# Substitutions in a minibinder against a Veillonella barstar domain protein

The target is a barstar (barnase inhibitor) domain-containing protein from Veillonella.

Target sequence: MNYINKLTYVSYDGFMEMDNLRNNYDSVLELDCKDITTEDKFWFYFGLYFNFPTRVDNWAAFSDWMRDLAFWDRNKSILIIFKNIDELFCRNLTLQSLAMSVFWEEVLPYWENEVIKVTSGSMQPRQFDVYCVMSQYDDF

Starting binder: MTAEELIEEGRELAELGNPAGIIALLRYEREKVNLSEEEIEEVAEELAEIQARIPELEPEKRGKPNKEFEVIPEEEFKEMVKKILR

Here is the predicted structure of the unmutated complex.
Amino acid sequence: MNYINKLTYVSYDGFMEMDNLRNNYDSVLELDCKDITTEDKFWFYFGLYFNFPTRVDNWAAFSDWMRDLAFWDRNKSILIIFKNIDELFCRNLTLQSLAMSVFWEEVLPYWENEVIKVTSGSMQPRQFDVYCVMSQYDDF
Amino acid sequence: MTAEELIEEGRELAELGNPAGIIALLRYEREKVNLSEEEIEEVAEELAEIQARIPELEPEKRGKPNKEFEVIPEEEFKEMVKKILR
């Protein structure tokens, strides 16, 4: 299968017009970034949803588990929605950038096409998209 | 902070691949700046152009196609910036 796994930034208003987005995926994880104030919370919420068997305490381990998903369904397409993305990590912009780069540079490309080579075909590519929704600007 | 400084900080965030960081920057700084309408237009135009070009940045990792990164349309982002700064 040929997938194009996307990292997409959208406005609040643009997102509200995407009524059927979630219907295109087997699994949807929606997170409100106002609630994700630390890296530990970020890693915890993903570990809970994806059944990480160990506690994650660094970005390399997080990426490793997100590129394995061994304790989770092997065939489901995945959508992650980050609501209020500009609020992530209490607006620690360096950490925001780092977290998204893990998806853009490591997790999404892996599941798009690298996984089949790395696993010698024992795991297959999957659709895996990330949507980052800006907070509503009239909430200033 | 001046209009030029806002643009430069936004550019640094864009170079990190973080368009949401630009919005966060503006929301934090808007009460500390006193920009004329002409300066607001300039900042909005420049940051929208900078944000629109983020997908063209070179990823530093192997096997990373740039076409998978989507941002807010340039004109829509420009209007968002103007609304924040007014």

All structures and binding effects described here are inferred by computation, not observed by experiment.

1. With N18S and K61R, the binder likely ranks below the baseline, the best design so far, which is here the starting sequence. Binder Asn18 hydrogen-bonds to target Gln96 and Ser97, whereas the shorter serine only grazes Ser97. Arg61 gains contacts with target Asn5, Trp104, Pro109 and Glu112, so the lost hydrogen bonds seem the likelier cause, though the substitutions are not separated.

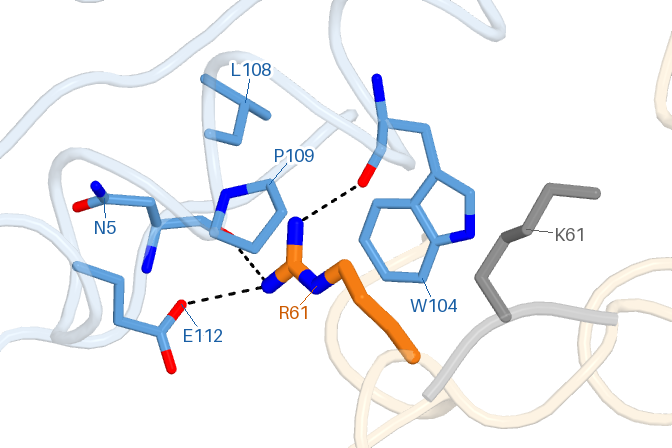
K61R near target Asn5, Trp104, Pro109 and Glu112, with the old binder laid onto the new pose (old side chain gray, new orange, target blue). Each close-up shows one of several predicted models, with close polar atoms joined by dashes; a bond that most other predictions lack is treated as absent in the text.

2. L13F with E70H likely makes the binder much looser than the baseline. Phe13 rests on target Leu93, as the leucine does. His70 keeps the backbone pairing with target Leu7 and Tyr9 but loses the salt bridge to Lys6, and binder Ile23 and Ala24 leave target Asp86. Either substitution could be responsible.

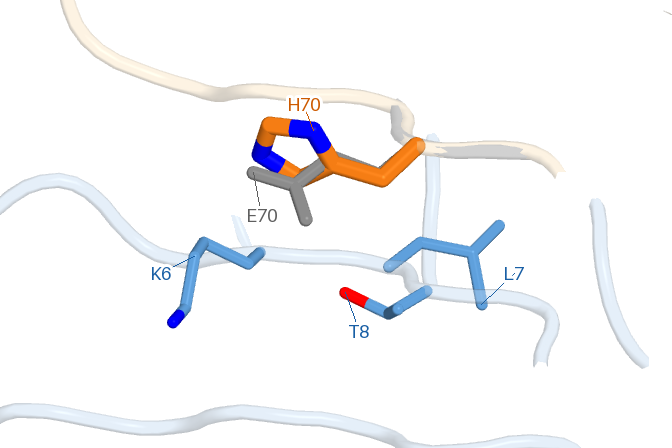
E70H beside target Lys6, Leu7 and Thr8.

3. Predicted binding by the P19A, A20L mutant trails the baseline by a wide margin. In the baseline, both binder residues touch target Tyr9, and Ala20 also fits against Ile85, Asp86 and Met134. The mutant cannot be placed reliably, so crowding by the leucine and loss of the proline ring are both only conjectures.

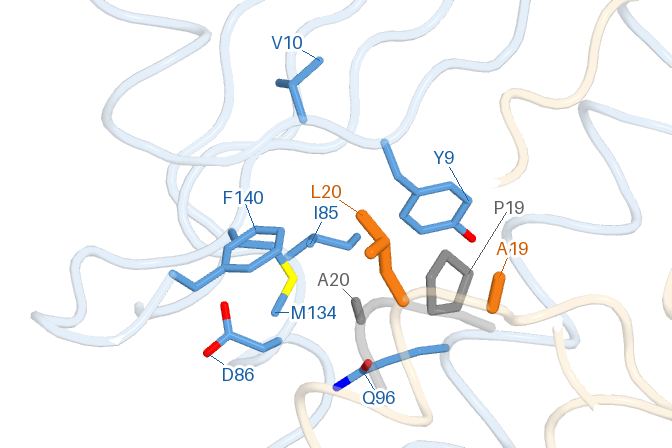
P19A and A20L with target Tyr9, Ile85, Asp86 and Met134.

4. Carrying P19T alone, the binder is probably far weaker than the baseline. Threonine still touches target Tyr9 and adds Met134, so the contacts hardly explain the drop. Proline's rigidity may help set the start of the binder's second helix.

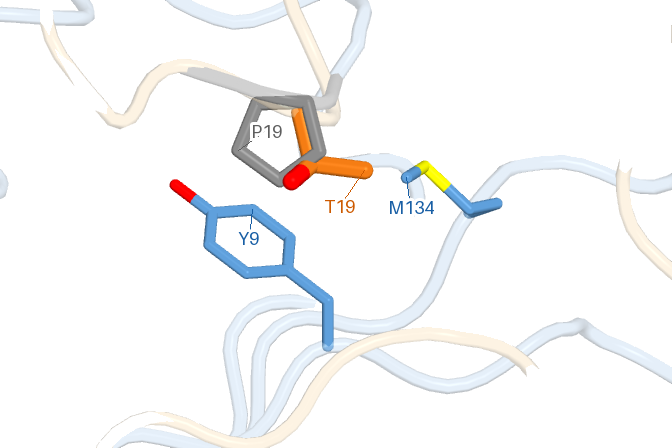
P19T with target Tyr9 and Met134.

5. With K64R and E79A, the binder is predicted to rank above the baseline, and this mutant replaces it. Binder Lys64 has no persistent contact, but Arg64 hydrogen-bonds to the backbone of target Asn5 and Trp104, lies against Trp104 and Pro109, and forms a salt bridge with Glu112. A flat, charged guanidinium with several donors suits that mixed surface. Position 79 makes no lasting contact either way, which points to the arginine without isolating it.

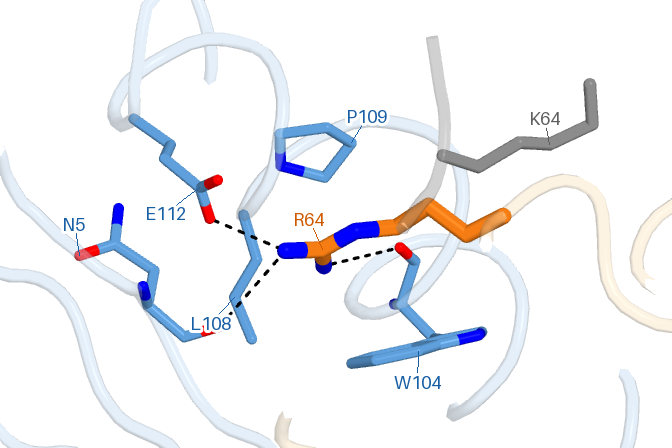
K64R with target Asn5, Trp104, Pro109 and Glu112.

6. I23W likely loosens binding relative to the baseline. Tryptophan keeps the isoleucine's contacts with target Asp86 and Met134, reaches Tyr137 and hydrogen-bonds to Ser135. However, binder Asn18 loses its hydrogen bond to target Ser97, and binder Ala24 leaves target Asp86. The large ring may gain its contacts by displacing its neighbors.

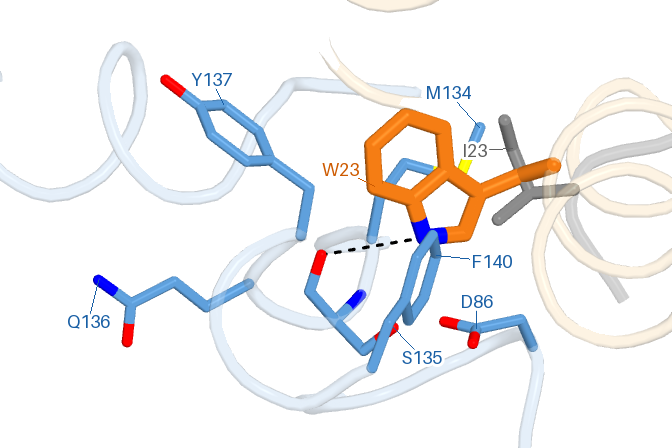
I23W with target Asp86, Met134, Ser135 and Tyr137.

7. Computed binding by the K67R, E70S mutant resembles that of the baseline, which stays. Arg67 reaches target Trp104, Pro109 and Glu112, but binder Arg64 gives up some of its hold on that patch, suggesting that the arginines compete. Ser70 loses a hydrogen bond to target Thr8 while preserving the backbone pairing with Leu7 and Tyr9.

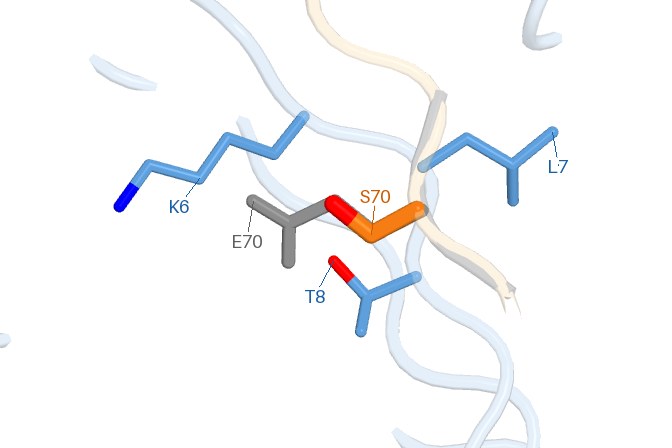
E70S beside target Lys6, Leu7 and Thr8.

8. Carrying P59E, the binder is probably stronger than the baseline, and the substitution is kept. Binder Pro59 makes no sustained contact, whereas Glu59 touches target Trp104. Binder Glu58 and Arg62 also engage Trp104, as Arg64 loses some contacts. Removing a proline may let the third helix settle against the target, which could matter more than the new charge.

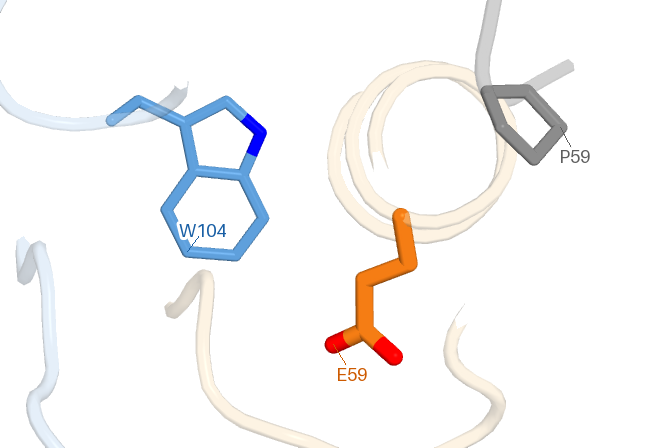
P59E near target Trp104, with the old binder laid onto the new pose.

9. With R62H and F69L, the binder is expected to rank below the baseline. His62 trades the arginine's contacts with target Trp104, Pro109 and Glu112 for a hydrogen bond and packing with Glu105. Leu69 retains target Tyr9 and Trp104 but no longer reaches Leu7. Both side chains are smaller, and either loss could matter.

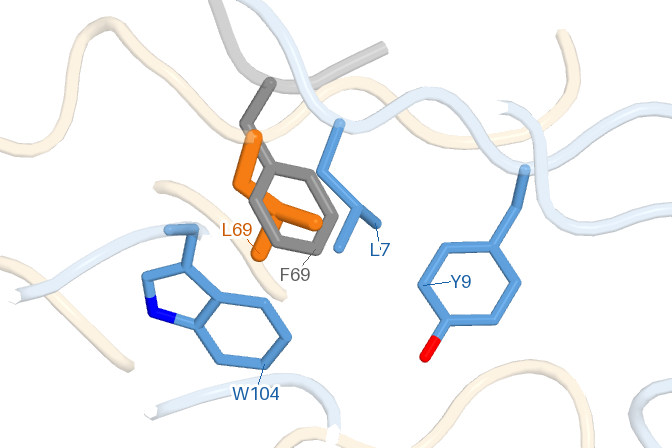
F69L with target Leu7, Tyr9 and Trp104.

10. L16V with N18H likely yields a much looser binder than the baseline. Val16 swaps packing on target Ser97 for a backbone hydrogen bond. His18 keeps the hydrogen bond to target Gln96 but loses the one to Ser97, and binder Ala20 separates from target Ile85 and Asp86. The bulkier ring may unseat the second helix, though the valine could share the blame.

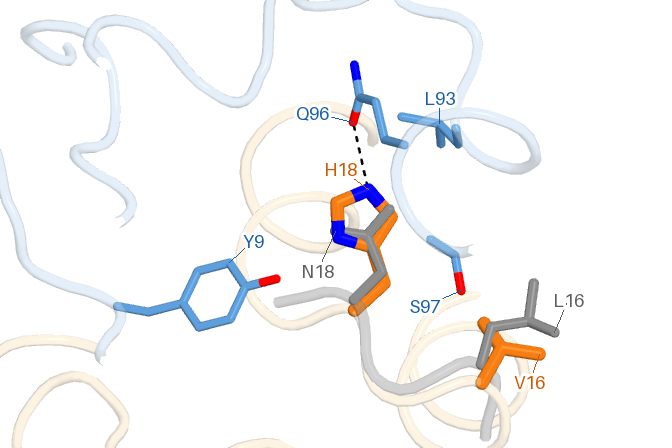
L16V and N18H with target Leu93, Gln96 and Ser97.

11. Predicted binding by the K83R mutant is on a par with the baseline, so the lysine stays. Both side chains lie against target Tyr137, and both residues hydrogen-bond to it. This position seems content with either long, basic residue.

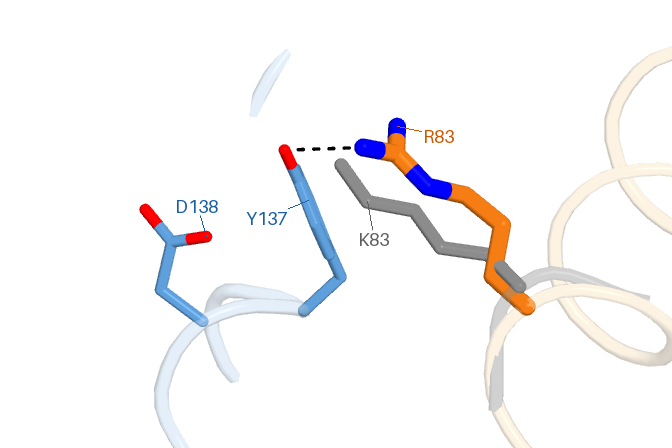
K83R beside target Tyr137 and Asp138.

12. Carrying N18R and E76L, the binder is probably much weaker than the baseline. No trustworthy arrangement of the complex emerges. The substitutions remove binder Asn18, the partner of target Gln96 and Ser97, and binder Glu76, which hydrogen-bonds to target Ser11. Arginine may be too long for its site, but its share of the loss is unknown.

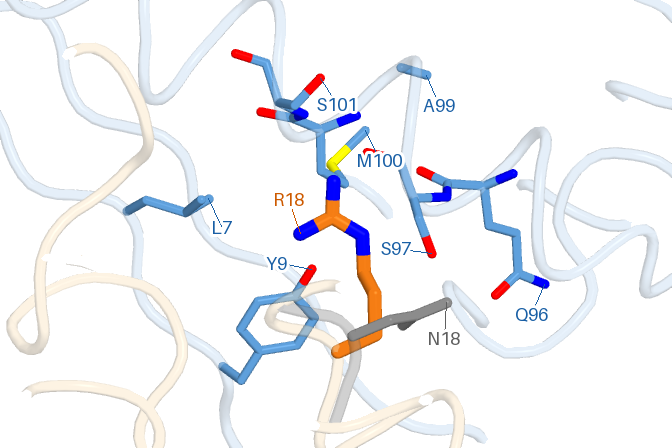
N18R near target Gln96 and Ser97, with the mutant laid onto the earlier design's pose.

13. With R27E and V71I, the binder likely ranks far below the baseline. Binder Arg27 forms a salt bridge with target Asp86 and hydrogen-bonds to the backbone of Ser135. Glu27 finds target Arg91 but puts a negative charge beside Asp86. Position 71 only brushes target Tyr9 in either form, making the charge reversal the more plausible cause.

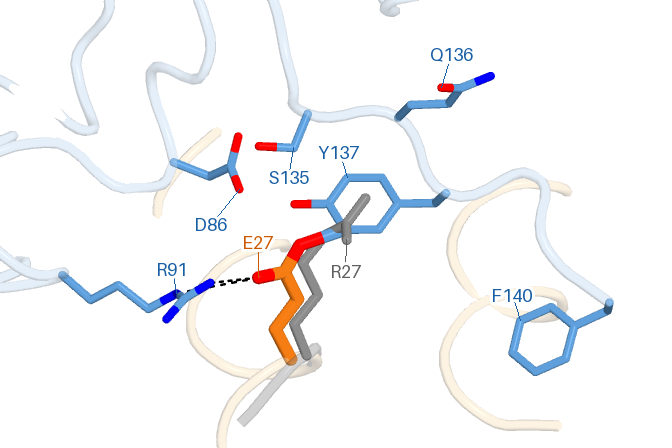
R27E with target Asp86, Arg91, Ser135 and Tyr137.

14. N66K with K67Y likely makes the binder tighter, and this mutant becomes the baseline. Binder Lys67 only skims target Lys6, whereas Tyr67 offers its ring to the hydrophobic Ile4. Position 66 has no consistent contact before or after. Binder Arg62 moves from target Trp104 to a salt bridge with Glu105, and binder Arg64 regains the backbone of target Asn5, so the gain may be distributed.

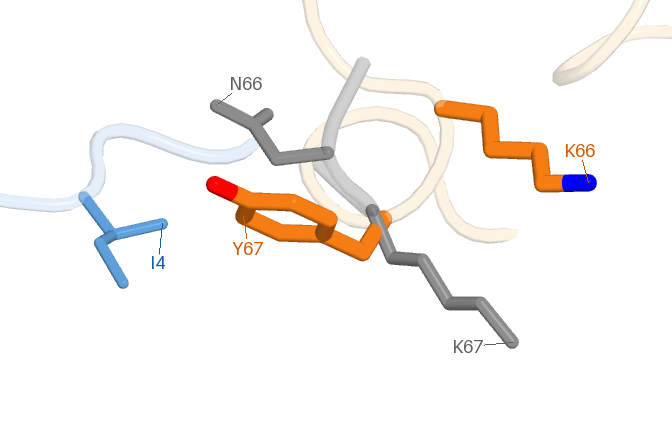
N66K and K67Y near target Ile4.

15. Modelled binding by the E70R mutant matches that of the baseline, and it is not adopted. Arginine forfeits the salt bridge with target Lys6 but keeps the packing on Lys6 and Thr8 and the backbone pairing with Leu7 and Tyr9. That salt bridge therefore seems dispensable, and its loss is unlikely to explain mutant 2.

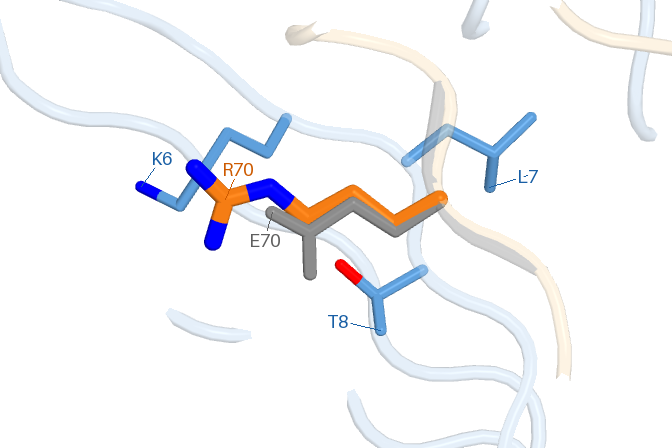
E70R beside target Lys6, Leu7 and Thr8.

16. Carrying A20L and M80Q, the binder is probably far weaker than the baseline. Leu20 loses target Ile85 and Asp86, and the whole binder shifts, as one might expect if the site fits little more than a methyl group. Gln80 also abandons the methionine's contacts with target Ser11 and Met134 for Phe140, so the leucine may not act alone.

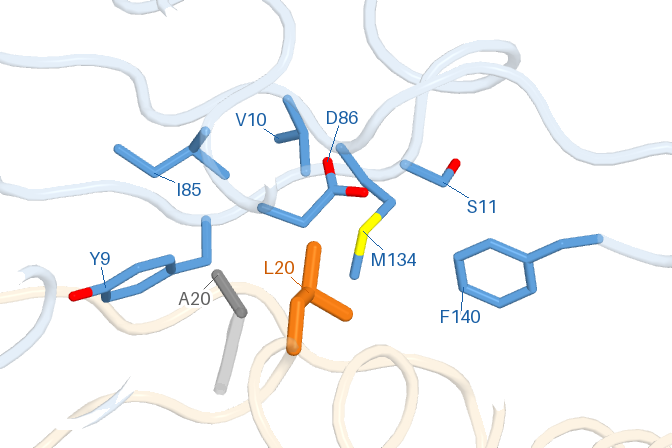
A20L with target Tyr9, Val10, Ile85, Asp86 and Met134.

17. With A20S, the binder is predicted to rank below the baseline. Serine touches the same target residues as alanine, Tyr9, Ile85, Asp86 and Met134, but its hydroxyl gains no hydrogen bond there. Binder Asn18 also loses its hydrogen bond to target Gln96. The site apparently prefers a residue that is nonpolar as well as small.

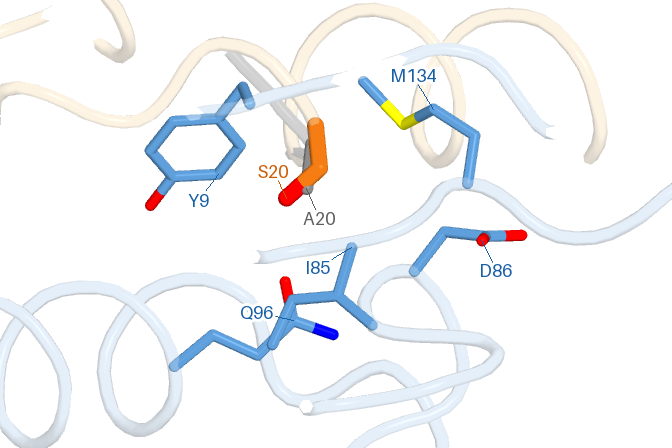
A20S with target Tyr9, Ile85, Asp86 and Met134.

18. F69A with E70F likely leaves the binder much looser than the baseline. Ala69 keeps only target Trp104, losing Leu7 and Tyr9, and Phe70 retains the backbone pairing with Tyr9 but not Leu7. Without the ring at 69, the binder loop may sit poorly along the target strand. The new ring at 70 could also contribute.

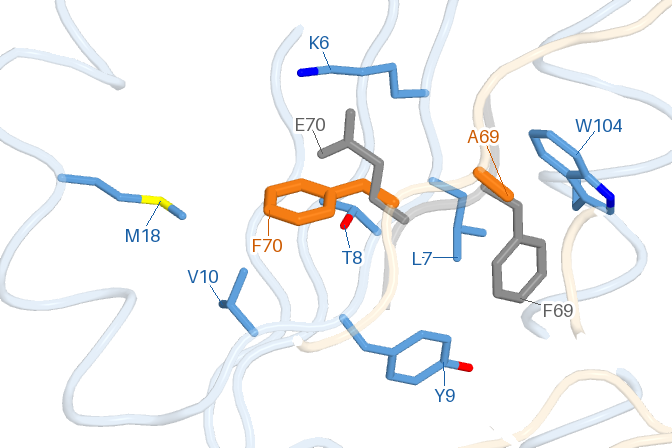
F69A and E70F with target Leu7, Thr8, Tyr9 and Trp104.

19. Computed binding by the A24D, R64A mutant falls far short of the baseline. Asp24 forms a salt bridge with target Arg91 but sits close to the like-charged Asp86, much as Glu27 does in mutant 13. Ala64 loses all the arginine's contacts around target Trp104 and Glu112. Both substitutions are plausible liabilities.

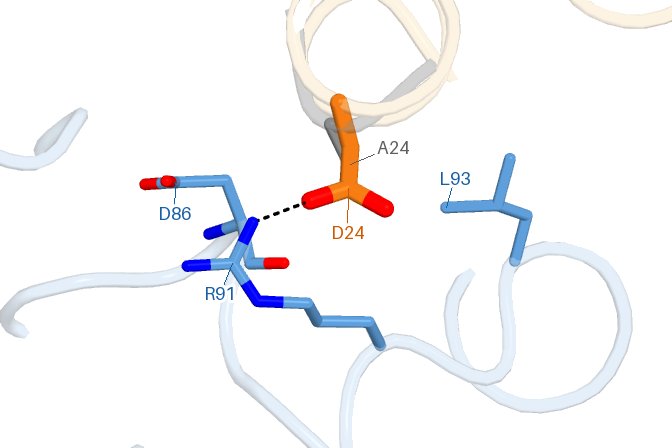
A24D with target Asp86, Arg91 and Leu93.

The best design is mutant 14, carrying P59E, K64R, N66K, K67Y and E79A. It is predicted to bind far better than the starting design, and its interface is modelled with confidence.

Final binder: MTAEELIEEGRELAELGNPAGIIALLRYEREKVNLSEEEIEEVAEELAEIQARIPELEEEKRGRPKYEFEVIPEEEFKAMVKKILR

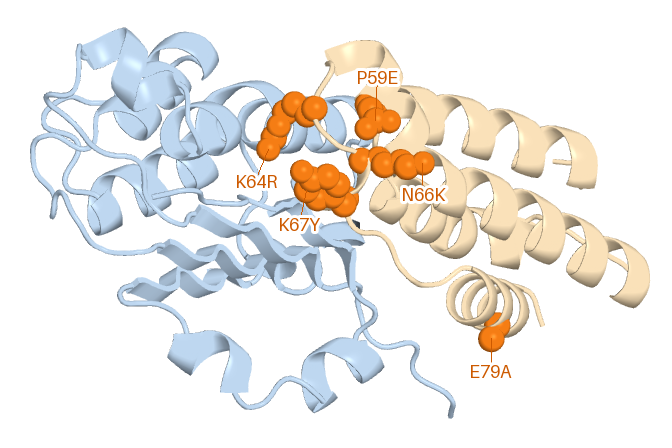
The final complex, with the target pale blue, the binder pale orange and side chains that differ from the start as orange spheres.

The predictions favor leaving the binder's second helix and its approach intact. That means Asn18 to hydrogen-bond with target Gln96 and Ser97, Pro19 against target Tyr9, and a small, nonpolar Ala20 against target Tyr9, Ile85, Asp86 and Met134. Isoleucine is preferred to tryptophan at binder position 23, and Arg27 supplies a positive partner for target Asp86. Bulk at binder positions 18, 20 and 23 and acids at 24 and 27 appear best avoided, although much of this evidence comes from paired substitutions.

Along the target strand, the models favor an aromatic Phe69 in the binder, spanning target Leu7, Tyr9 and Trp104, and backbone pairing through position 70. Charge seems unimportant at 70, while both mutants with a ring there fare badly, each alongside another substitution. Binder position 83 accepts lysine or arginine against target Tyr137.

The predicted gains cluster around target Trp104 and the nearby N-terminal residues. They favor a binder with Arg64 reaching target Glu112, Glu59 in place of proline, and Tyr67 against target Ile4. Further arginines aimed at the same patch bring no evident benefit.